The target is a protein from Actinomycetota that contains an Activator of Hsp90 ATPase homologue 1/2-like C-terminal domain. The sequence used here may cover just one domain.

Target sequence: MTRSVELDAAPAAVWDALTEDALLGEWLADEVELEAEPGGEIVCRYADGEERRGEVELVEEAERLAWSWWRGDDAGPSRVELVLDPVAEGTRLTVIETQSPVLETGALRATGPLLIAGAHGTDWGPPLARLRAAVRLVLA

The binder is an antibody Fv, with each chain numbered sequentially rather than by an antibody scheme.

Starting design: VH: EVKLLESGGGLVKPGGSLKLSCTASGIPLKKHGMSWVRQIPEKRLEWVASIRYSSDIDYPDSVAGRFTISRDNVRNILYLQMSSLRSEDTALYYCARGPAFTYWGQGTLVTVSS VL: DIVMTQAAFSNPVTLGTSASISCRSTKSINDNNFNAYFYWYLQKPGQSPQLLIYQITRRYSGVPNRFSSSGSGTDFTLRISRVEAEDVGVYYCAQRFEFPWTFGGGTKLEIK

Modelled complex:
């Protein structure tokens, strides 16, 4: 899954909304804990009691952030990559979420090009709408 | 402009105790996992303690029960309390940021000798 | 414990030529689907270690692209194209796949 939005803020300001726990809590989940370091932890908690836990893959300040996460009972993790591109009047944020095979003894069973459209992926529409609204409020 | 500065090293007799500090600036310690890594000069590096972002703590068997990692998030200081020190604990002790050790301090020397 | 093995010295290299540094582990350090727990560090003379490579192949911020890294399982290689004088130092591999986290013994890169 790939989705883009244009945000009315410079990449540095958008970066804060992607890496500061309080700002992440405005759009990504109800509570977010993020160690923005390679190998750092990410934990997202939702009002319905759902929790997603994961690990940060890469951190390229104001350019890219990537992590993988699990929903606890699903077949395998997904990888989320956030890419920031400066544009004339702000930032284009691209979200890429990719399903991945399980690493354990079942890795061969879970590998390959089997992509289930919309399965186990995040619906990025609502969170990105919240992010866009939050960014506009900061600019105002 | 992250800066990690270790202190508290020195000479101590076998069986003694010593408390190391790592003062951080340019980052809030509460936002990062932190580790202690030691090095015998011109020899291998050895991981000796970690406190994760989640506050989970881990040690290798070589120091478990003798060393305690802790942090003061208000003062932005990481600590290593060392007890029952042995001659093999003689090393330069670094603090390091994050699980990948993305930033290292200068180190503080601990010498355990009679 | 996973033992990480490196030769203590690389072959001396001429400035501008390529160097390779090998690391072997006593246990397979398999990738998970997205995360690999293998690292390279450089310690220049008189300095603290610095991260060069994480996740087997990824260069850390500020590391020149003449550094590259590859490997899987038990065998890993750091390559330095066009060696410069500032590349002199000791290169350490490390694993965070299982506790205790361990480092290789270090490989000293020398210039002819």
């Amino acid at each position: 899954m790939t989705r883009s939005v244009e945000l009315d803020a410079a990449p540095a300001a958008v970066w804060d909304a992607l890496t500061e726990d309080a700002l992440l809590g405005e759009w990504l989940a109800d509570e977010v804990e993020l160690e923005a370091e390679p190998g750092g932890e990410i934990v997202c908690r939702y009002a319905d009691g759902e929790e997603r836990r994961g690990e940060v893959e890469l951190v390229e300040e104001a350019e890219r952030l990537a992590w993988s996460w699990w929903r606890g009972d699903d077949a395998g993790p997904s990888r989320v990559e956030l890419v920031l591109d400066p544009v004339a009047e702000g930032t284009r944020l691209t979200v890429i979420e990719t399903q991945s095979p399980v690493l354990e003894t079942g890795a061969l069973r879970a590998t390959g090009p089997l992509l289930i459209a919309g399965a186990h992926g995040t619906d990025w529409g609502p969170p990105l709408a919240r992010l866009r609204a939050a960014v506009r409020l900061v600019l105002a | 402009e992250v800066k990690l500065l270790e202190s508290g090293g020195g000479l101590v007799k076998p069986g003694g105790s010593l408390k190391l500090s790592c003062t951080a600036s340019g980052i809030p310690l509460k936002k990062h996992g932190m580790s202690w890594v030691r090095q015998i000069p011109e020899k291998r590096l050895e991981w000796v303690a970690s406190i994760r972002y989640s506050s989970d703590i881990d040690y290798p068997d070589s120091v478990a029960g003798r060393f305690t990692i802790s942090r003061d998030n208000v003062r932005n200081i990481l600590y290593l309390q060392m007890s029952s020190l042995r001659s093999e604990d003689t090393a330069l002790y670094y603090c390091a940021r994050g699980p990948a050790f993305t930033y290292w301090g200068q180190g503080t020397l601990v010498t355990v000798s009679s | 414990d996973i033992v990480m093995t490196q030769a203590a010295f690389s072959n001396p290299v001429t400035l501008g030529t390529s160097a390779s540094i090998s690391c072997r582990s006593t246990k397979s350090i398999n990738d998970n689907n997205f995360n690999a727990y293998f690292y390279w560090y450089l310690q220049k003379p008189g300095q603290s270690p610095q991260l060069l490579i994480y996740q087997i192949t990824r260069r850390y911020s500020g590391v020149p692209n003449r550094f590259s890294s590859s490997g899987s399982g038990t065998d890993f290689t750091l390559r330095i194209s066009r060696v410069e004088a500032e590349d002199v130092g000791v290169y350490y591999c490390a694993q965070r796949f299982e506790f205790p986290w361990t480092f290789g013994g270090g490989t000293k890169l020398e210039i002819k």

The site spans strands carrying E33 to E35, E55 to V59 and S68, along with nearby residues such as D21, E37, P77 and S100. Binder residues are marked VH or VL, and unmarked residues belong to the target. All structures and outcomes here are computed, and none has been checked by experiment. Each trial is compared with the baseline, the best design up to that point.

Trial 1: What happens with Y to M at position 53 of VH? This CDR-H2 tyrosine hydrogen-bonds to D21 and packs against E33, L34 and E35.

Prediction: The swap is favored by the calculation and joins the baseline. The pose shifts, VH M53 lies against E33 and E41 with a backbone hydrogen bond to E41, and VH R52 gains a salt bridge to E55. A flexible side chain may let the loop settle differently.

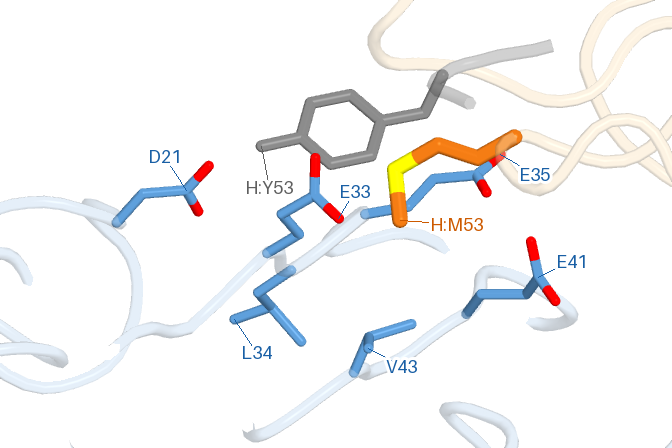
VH Y to M at position 53 near D21, E33, L34, E35 and E41, with the old side chain gray, the new one orange and target residues blue. Dashes in these pictures mark polar contacts in a single prediction; the text counts only contacts that most of the models share.

Trial 2: How about K to N at position 31 of VH, with Y to F at position 54 of VL? The lysine forms a salt bridge with D21 and hydrogen-bonds to the L34 backbone. The framework tyrosine rests on P38 and L58 and hydrogen-bonds to the V59 backbone.

Prediction: Predicted affinity is far lower, and no reliable pose emerges. The pair removes a charge and a hydroxyl that both had partners, so either loss could be responsible.

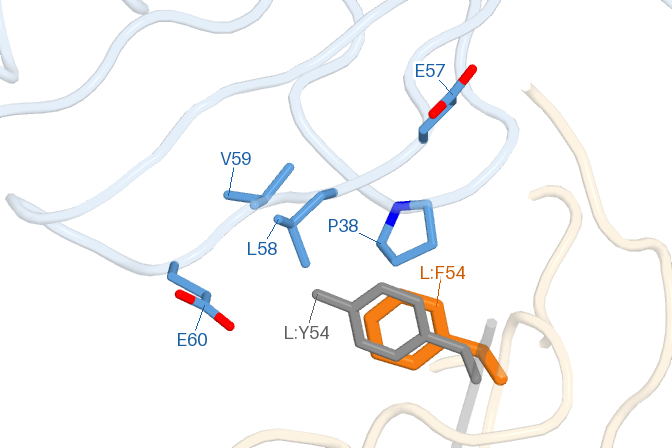
VL Y to F at position 54, near P38, L58 and V59.

Trial 3: What follows from N to W at position 33 and Y to M at position 37, both in VL's CDR-L1? In the current pose, the asparagine has no stable contact, while the tyrosine touches G106 and hydrogen-bonds to R109.

Prediction: The rank is essentially unchanged, and the baseline stays. VL W33 lies against R79, T98 and S100, while VL M37 only grazes E55. New packing may offset lost contacts.

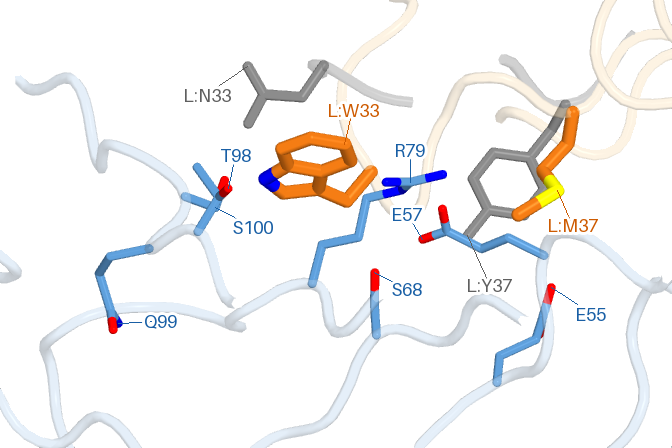
VL N to W at position 33 and Y to M at position 37 near E55, R79, T98 and S100, with the old binder overlaid on the new pose.

Trial 4: What about F to E at position 34 and R to S at position 96, both in VL? The phenylalanine packs against R79, and the CDR-L3 arginine forms a salt bridge with E55.

Prediction: The pair is strongly disfavored. VL E34 gains a salt bridge to R79, but VL S96 merely brushes G106, and both VL position 96 and VH R52 lose their bridges to E55. One new charge pair apparently cannot replace those and an aromatic ring.

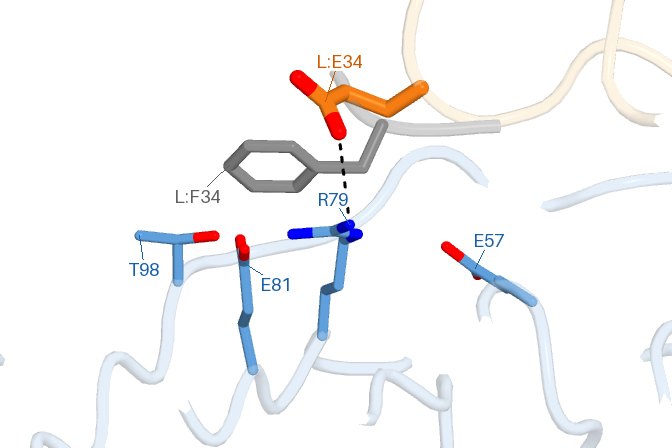
VL F to E at position 34, near E57, R79 and T98.

Trial 5: How do G to S at position 33 of VH and R to Y at position 58 of VL fare? The glycine's backbone hydrogen-bonds to E35. The CDR-L2 arginine touches L58 and pairs with E60, but sits near the like-charged R64.

Prediction: The pair is predicted to strengthen binding, and both swaps are kept. The pose shifts again. VH S33 keeps the backbone bond and adds a second hydrogen bond to E35, while VL Y58 hydrogen-bonds to E57 and packs on E57 and L58. The extra bonds and relief of repulsion could both contribute.

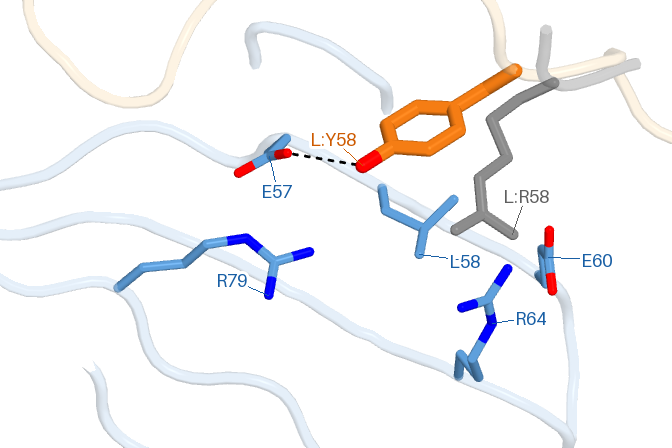
VL R to Y at position 58, near E57, L58, E60 and R64.

Trial 6: What comes of Y to F at position 37 and Y to R at position 60, both in VL? The first tyrosine now packs against E55 and hydrogen-bonds to it. The second hardly reaches E37.

Prediction: This design ranks far lower. VL F37 barely meets E55, VL R60 finds no lasting partner, and VH S54 loses its bonds to E41. The missing hydroxyl at VL position 37 is a plausible cause, though it is not tested alone.

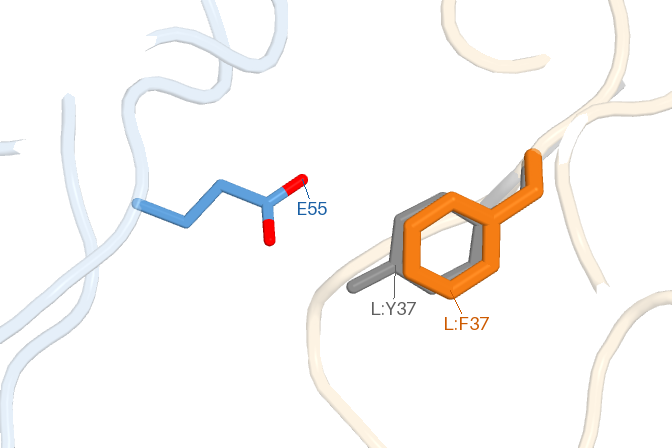
VL Y to F at position 37, beside E55.

Trial 7: What is the effect of H to R at position 32 of VH, with R to N at position 96 of VL? The histidine lightly touches E35 and E37, and the arginine pairs with E55.

Prediction: Predicted affinity is lower. VH R32 packs on both glutamates and forms a salt bridge with E37, but VL N96 makes no steady contact. The bridge lost at E55 may matter more than the one gained at E37, which VH R97 already serves.

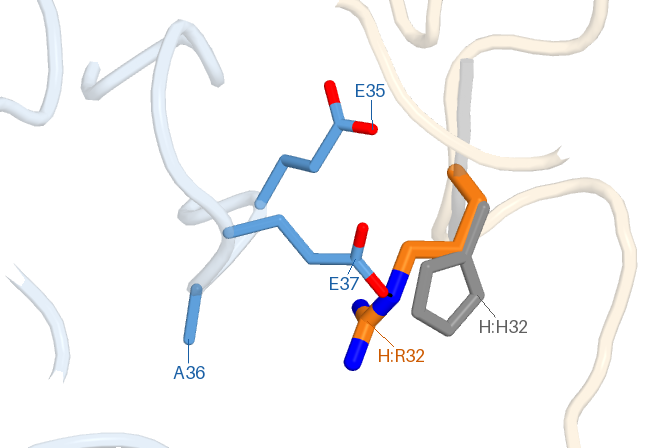
VH H to R at position 32, near E35 and E37.

Trial 8: What happens with M to R at position 53 and S to G at position 55, both in VH? The methionine lies against E33, L34, E35 and E41. The serine has no consistent contact.

Prediction: The calculation rates this about level with the baseline, and neither swap is kept. VH R53 forms a salt bridge with D21 and hydrogen-bonds to the L34 backbone, but VH K31 loses those same interactions, suggesting a simple handover. VH G55 stays out of contact.

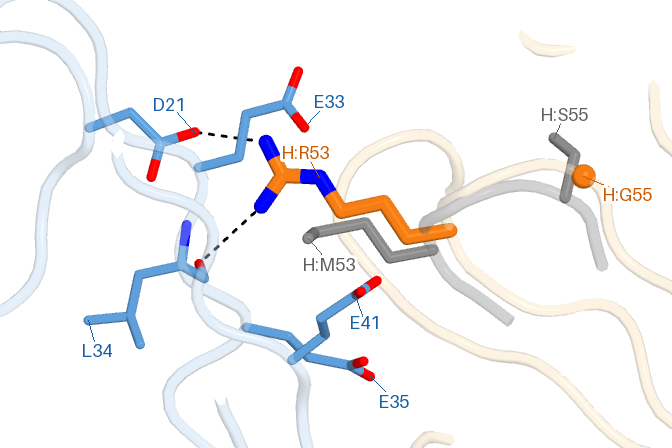
VH M to R at position 53 and S to G at position 55, near D21, E33, L34, E35 and E41.

Trial 9: What if M to R at position 53 of VH comes with I to V at position 29 of VL? The methionine packs as before, and the isoleucine makes no stable target contact.

Prediction: This pair is predicted to boost binding and becomes the baseline. VH R53 again takes over D21 and L34 from VH K31, and VL V29 has no steady partner. The contacts do not explain the difference from trial 8. The valine might help indirectly, or the earlier glycine might have masked a gain.

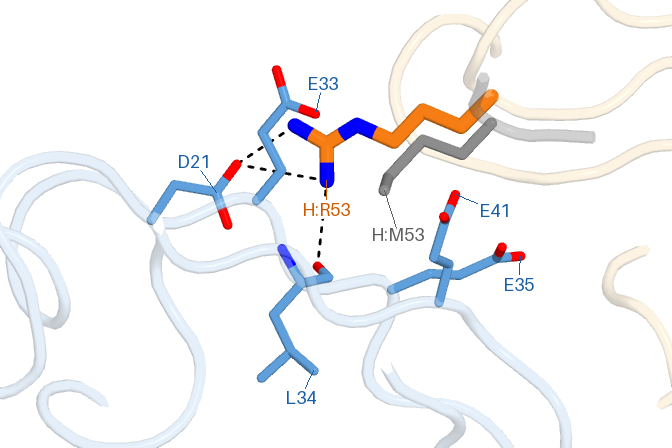
VH M to R at position 53, near D21, E33, L34 and E35.

Trial 10: How does Y to W at position 37 of VL do alone? The tyrosine both packs on E55 and hydrogen-bonds to it.

Prediction: It ranks lower. VL W37 keeps the packing but loses the hydrogen bond. Together with trial 6, this suggests that the hydroxyl matters when the ring faces E55. The neutral result with methionine came from a baseline in which the tyrosine had other partners.

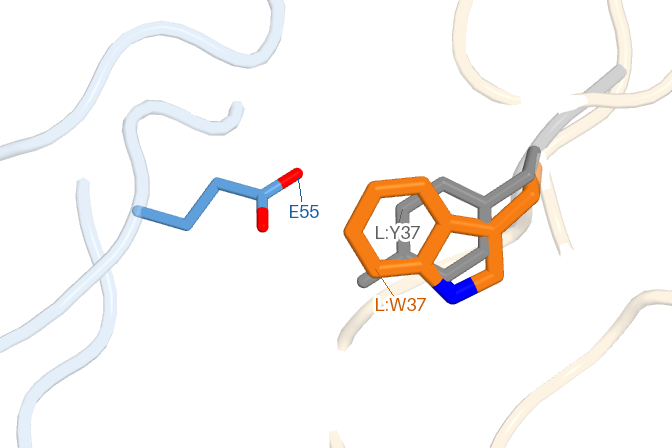
VL Y to W at position 37, beside E55.

Trial 11: What about N to M at position 33 and R to Q at position 96, both in VL? The asparagine now touches P77 and hydrogen-bonds to S100, while the arginine pairs with E55.

Prediction: The swaps are predicted to weaken binding. VL M33 packs on P77 and L103 without the S100 bond, and VL Q96 has no persistent contact. Added nonpolar packing seems not to cover the two polar losses.

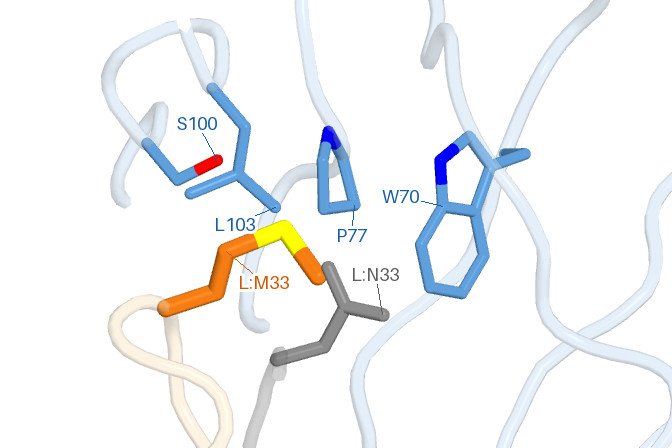
VL N to M at position 33, near P77, S100 and L103.

Trial 12: What does F to L at position 34 of VL do? The ring now sits among S68, P77, S78, R79, S100 and P101.

Prediction: Predicted affinity is much lower. VL L34 reaches only S68 and P77, and neighboring VL N33 loses its hold on P77 and S100. Being hydrophobic is apparently not enough. The broad, flat ring probably fills this patch and steadies the loop.

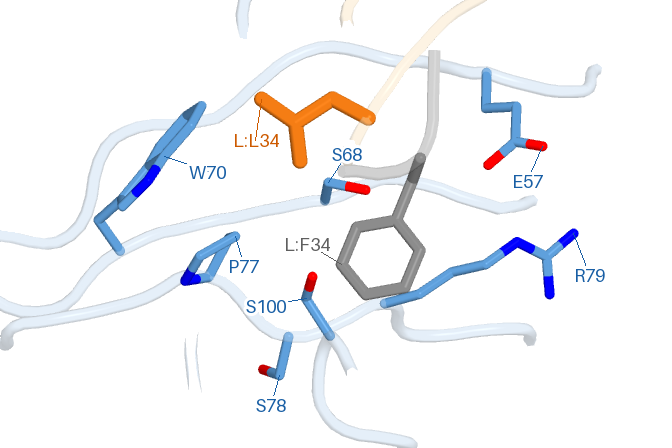
VL F to L at position 34, near S68, P77, S78, R79 and S100.

Trial 13: What about R to H at position 97 of VH? This CDR-H3 arginine lies against E37 and forms a salt bridge with it.

Prediction: The swap is disfavored by the calculation. VH H97 still touches and hydrogen-bonds to E37, but the salt bridge goes, as does the bond from VH T102 to E37. Shorter and mostly uncharged, histidine is likely a poorer match for the carboxylate.

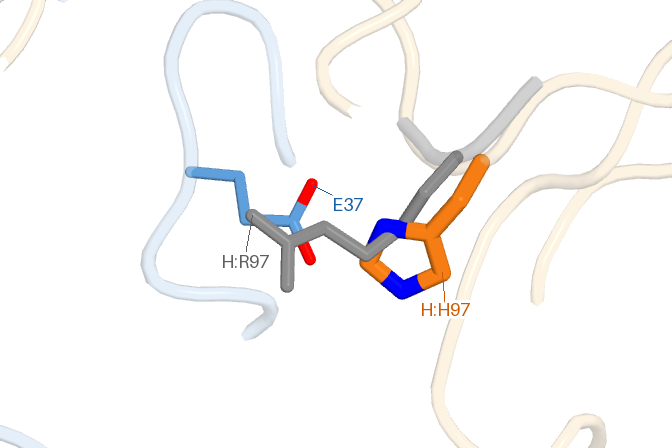
VH R to H at position 97, beside E37.

Trial 14: What follows from N to P at position 35 and Y to W at position 54, both in VL? The asparagine hydrogen-bonds to S68. The tyrosine rests on P38 and L58 and bonds to the V59 backbone.

Prediction: The design ranks much lower and yields no trustworthy pose. Proline may distort CDR-L1, or tryptophan may fit poorly where the tyrosine sat. The two effects cannot be separated.

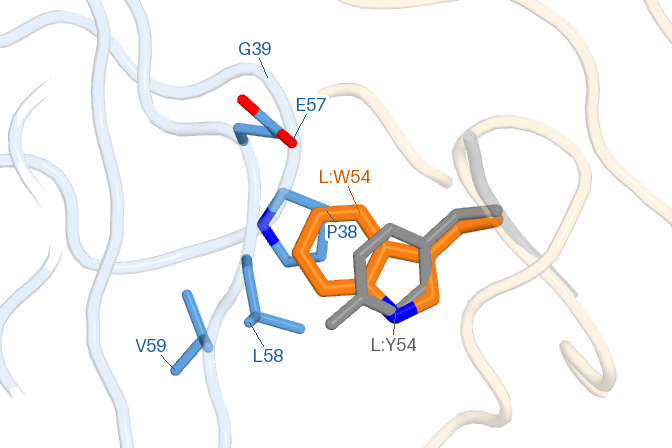
VL Y to W at position 54 near P38, L58 and V59, with the variant overlaid on the earlier design's pose.

Trial 15: How do R to V at position 53 of VH and R to S at position 96 of VL fare? The first arginine engages D21 and the L34 backbone, and the second pairs with E55.

Prediction: They are predicted to diminish binding. VH V53 packs on E35, and VH K31 recovers its bridge to D21, but VL S96 makes no steady contact. Since D21 finds a substitute partner, the lost E55 bridge is the likelier cause.

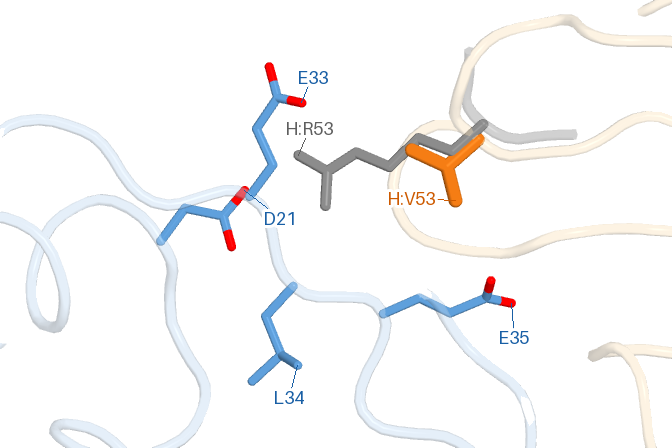
VH R to V at position 53, near D21, L34 and E35.

Trial 16: What happens with F to L at position 34 and Y to T at position 58, both in VL? The phenylalanine covers the patch around P77 and S100. The tyrosine hydrogen-bonds to E57 and packs on E57 and L58.

Prediction: The calculation strongly disfavors the pair. VL L34 only skims E57, S100 and P101, VL T58 scarcely reaches L58, and VL N33 and VL Y37 also lose contacts. The leucine alone carries a large penalty, so the threonine's share is unclear.

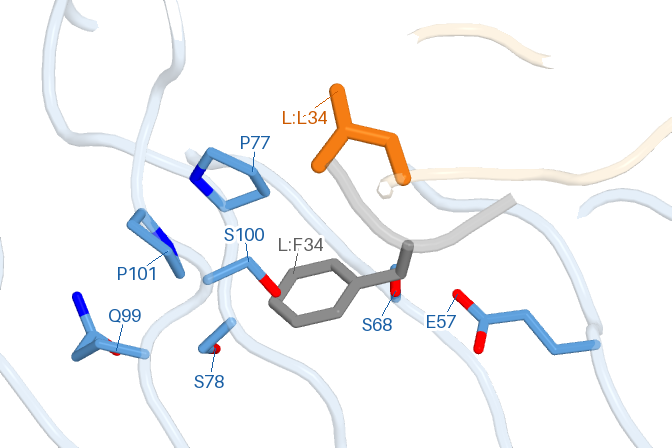
VL F to L at position 34, near E57, S68, P77, S100 and P101.

The best design is the one from trial 9, which ranks far higher than the start and has a confidently modelled interface. It carries G to S at position 33 and Y to R at position 53 in VH, plus I to V at position 29 and R to Y at position 58 in VL.

Final design: VH: EVKLLESGGGLVKPGGSLKLSCTASGIPLKKHSMSWVRQIPEKRLEWVASIRRSSDIDYPDSVAGRFTISRDNVRNILYLQMSSLRSEDTALYYCARGPAFTYWGQGTLVTVSS VL: DIVMTQAAFSNPVTLGTSASISCRSTKSVNDNNFNAYFYWYLQKPGQSPQLLIYQITYRYSGVPNRFSSSGSGTDFTLRISRVEAEDVGVYYCAQRFEFPWTFGGGTKLEIK

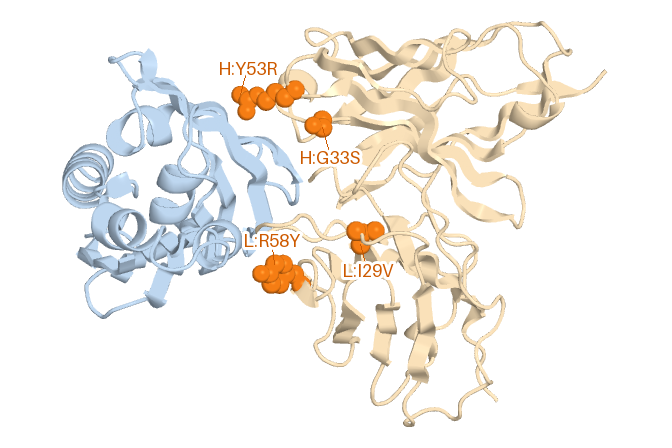
The whole final complex, with the target pale blue, the binder pale orange and side chains that differ from the start as orange spheres.

Against this acidic site, the predictions favor well-placed positive charges: VH R97 at E37, VL R96 at E55, and VH R53 at D21, a role VH K31 can also fill. Every design that replaces VL R96 ranks lower, although each includes a second swap. Extra positive charge is not automatically useful, and the best design does without it near R64.

The calculations also favor hydroxyls facing carboxylates, with VL Y37 at E55, VL Y58 at E57 and VH S33 at E35, though the last two arrive together. VL F34 supplies a broad aromatic ring to the patch around P77 and S100, flanked by hydrogen bonds from VL N33 and VL N35. VL Y54 appears worth keeping over P38, L58 and V59, on the evidence of paired swaps only. The changes to avoid, according to these predictions, are shrinking the VL F34 ring, removing the hydroxyl that meets E55, and neutralizing the arginines that hold E37 and E55.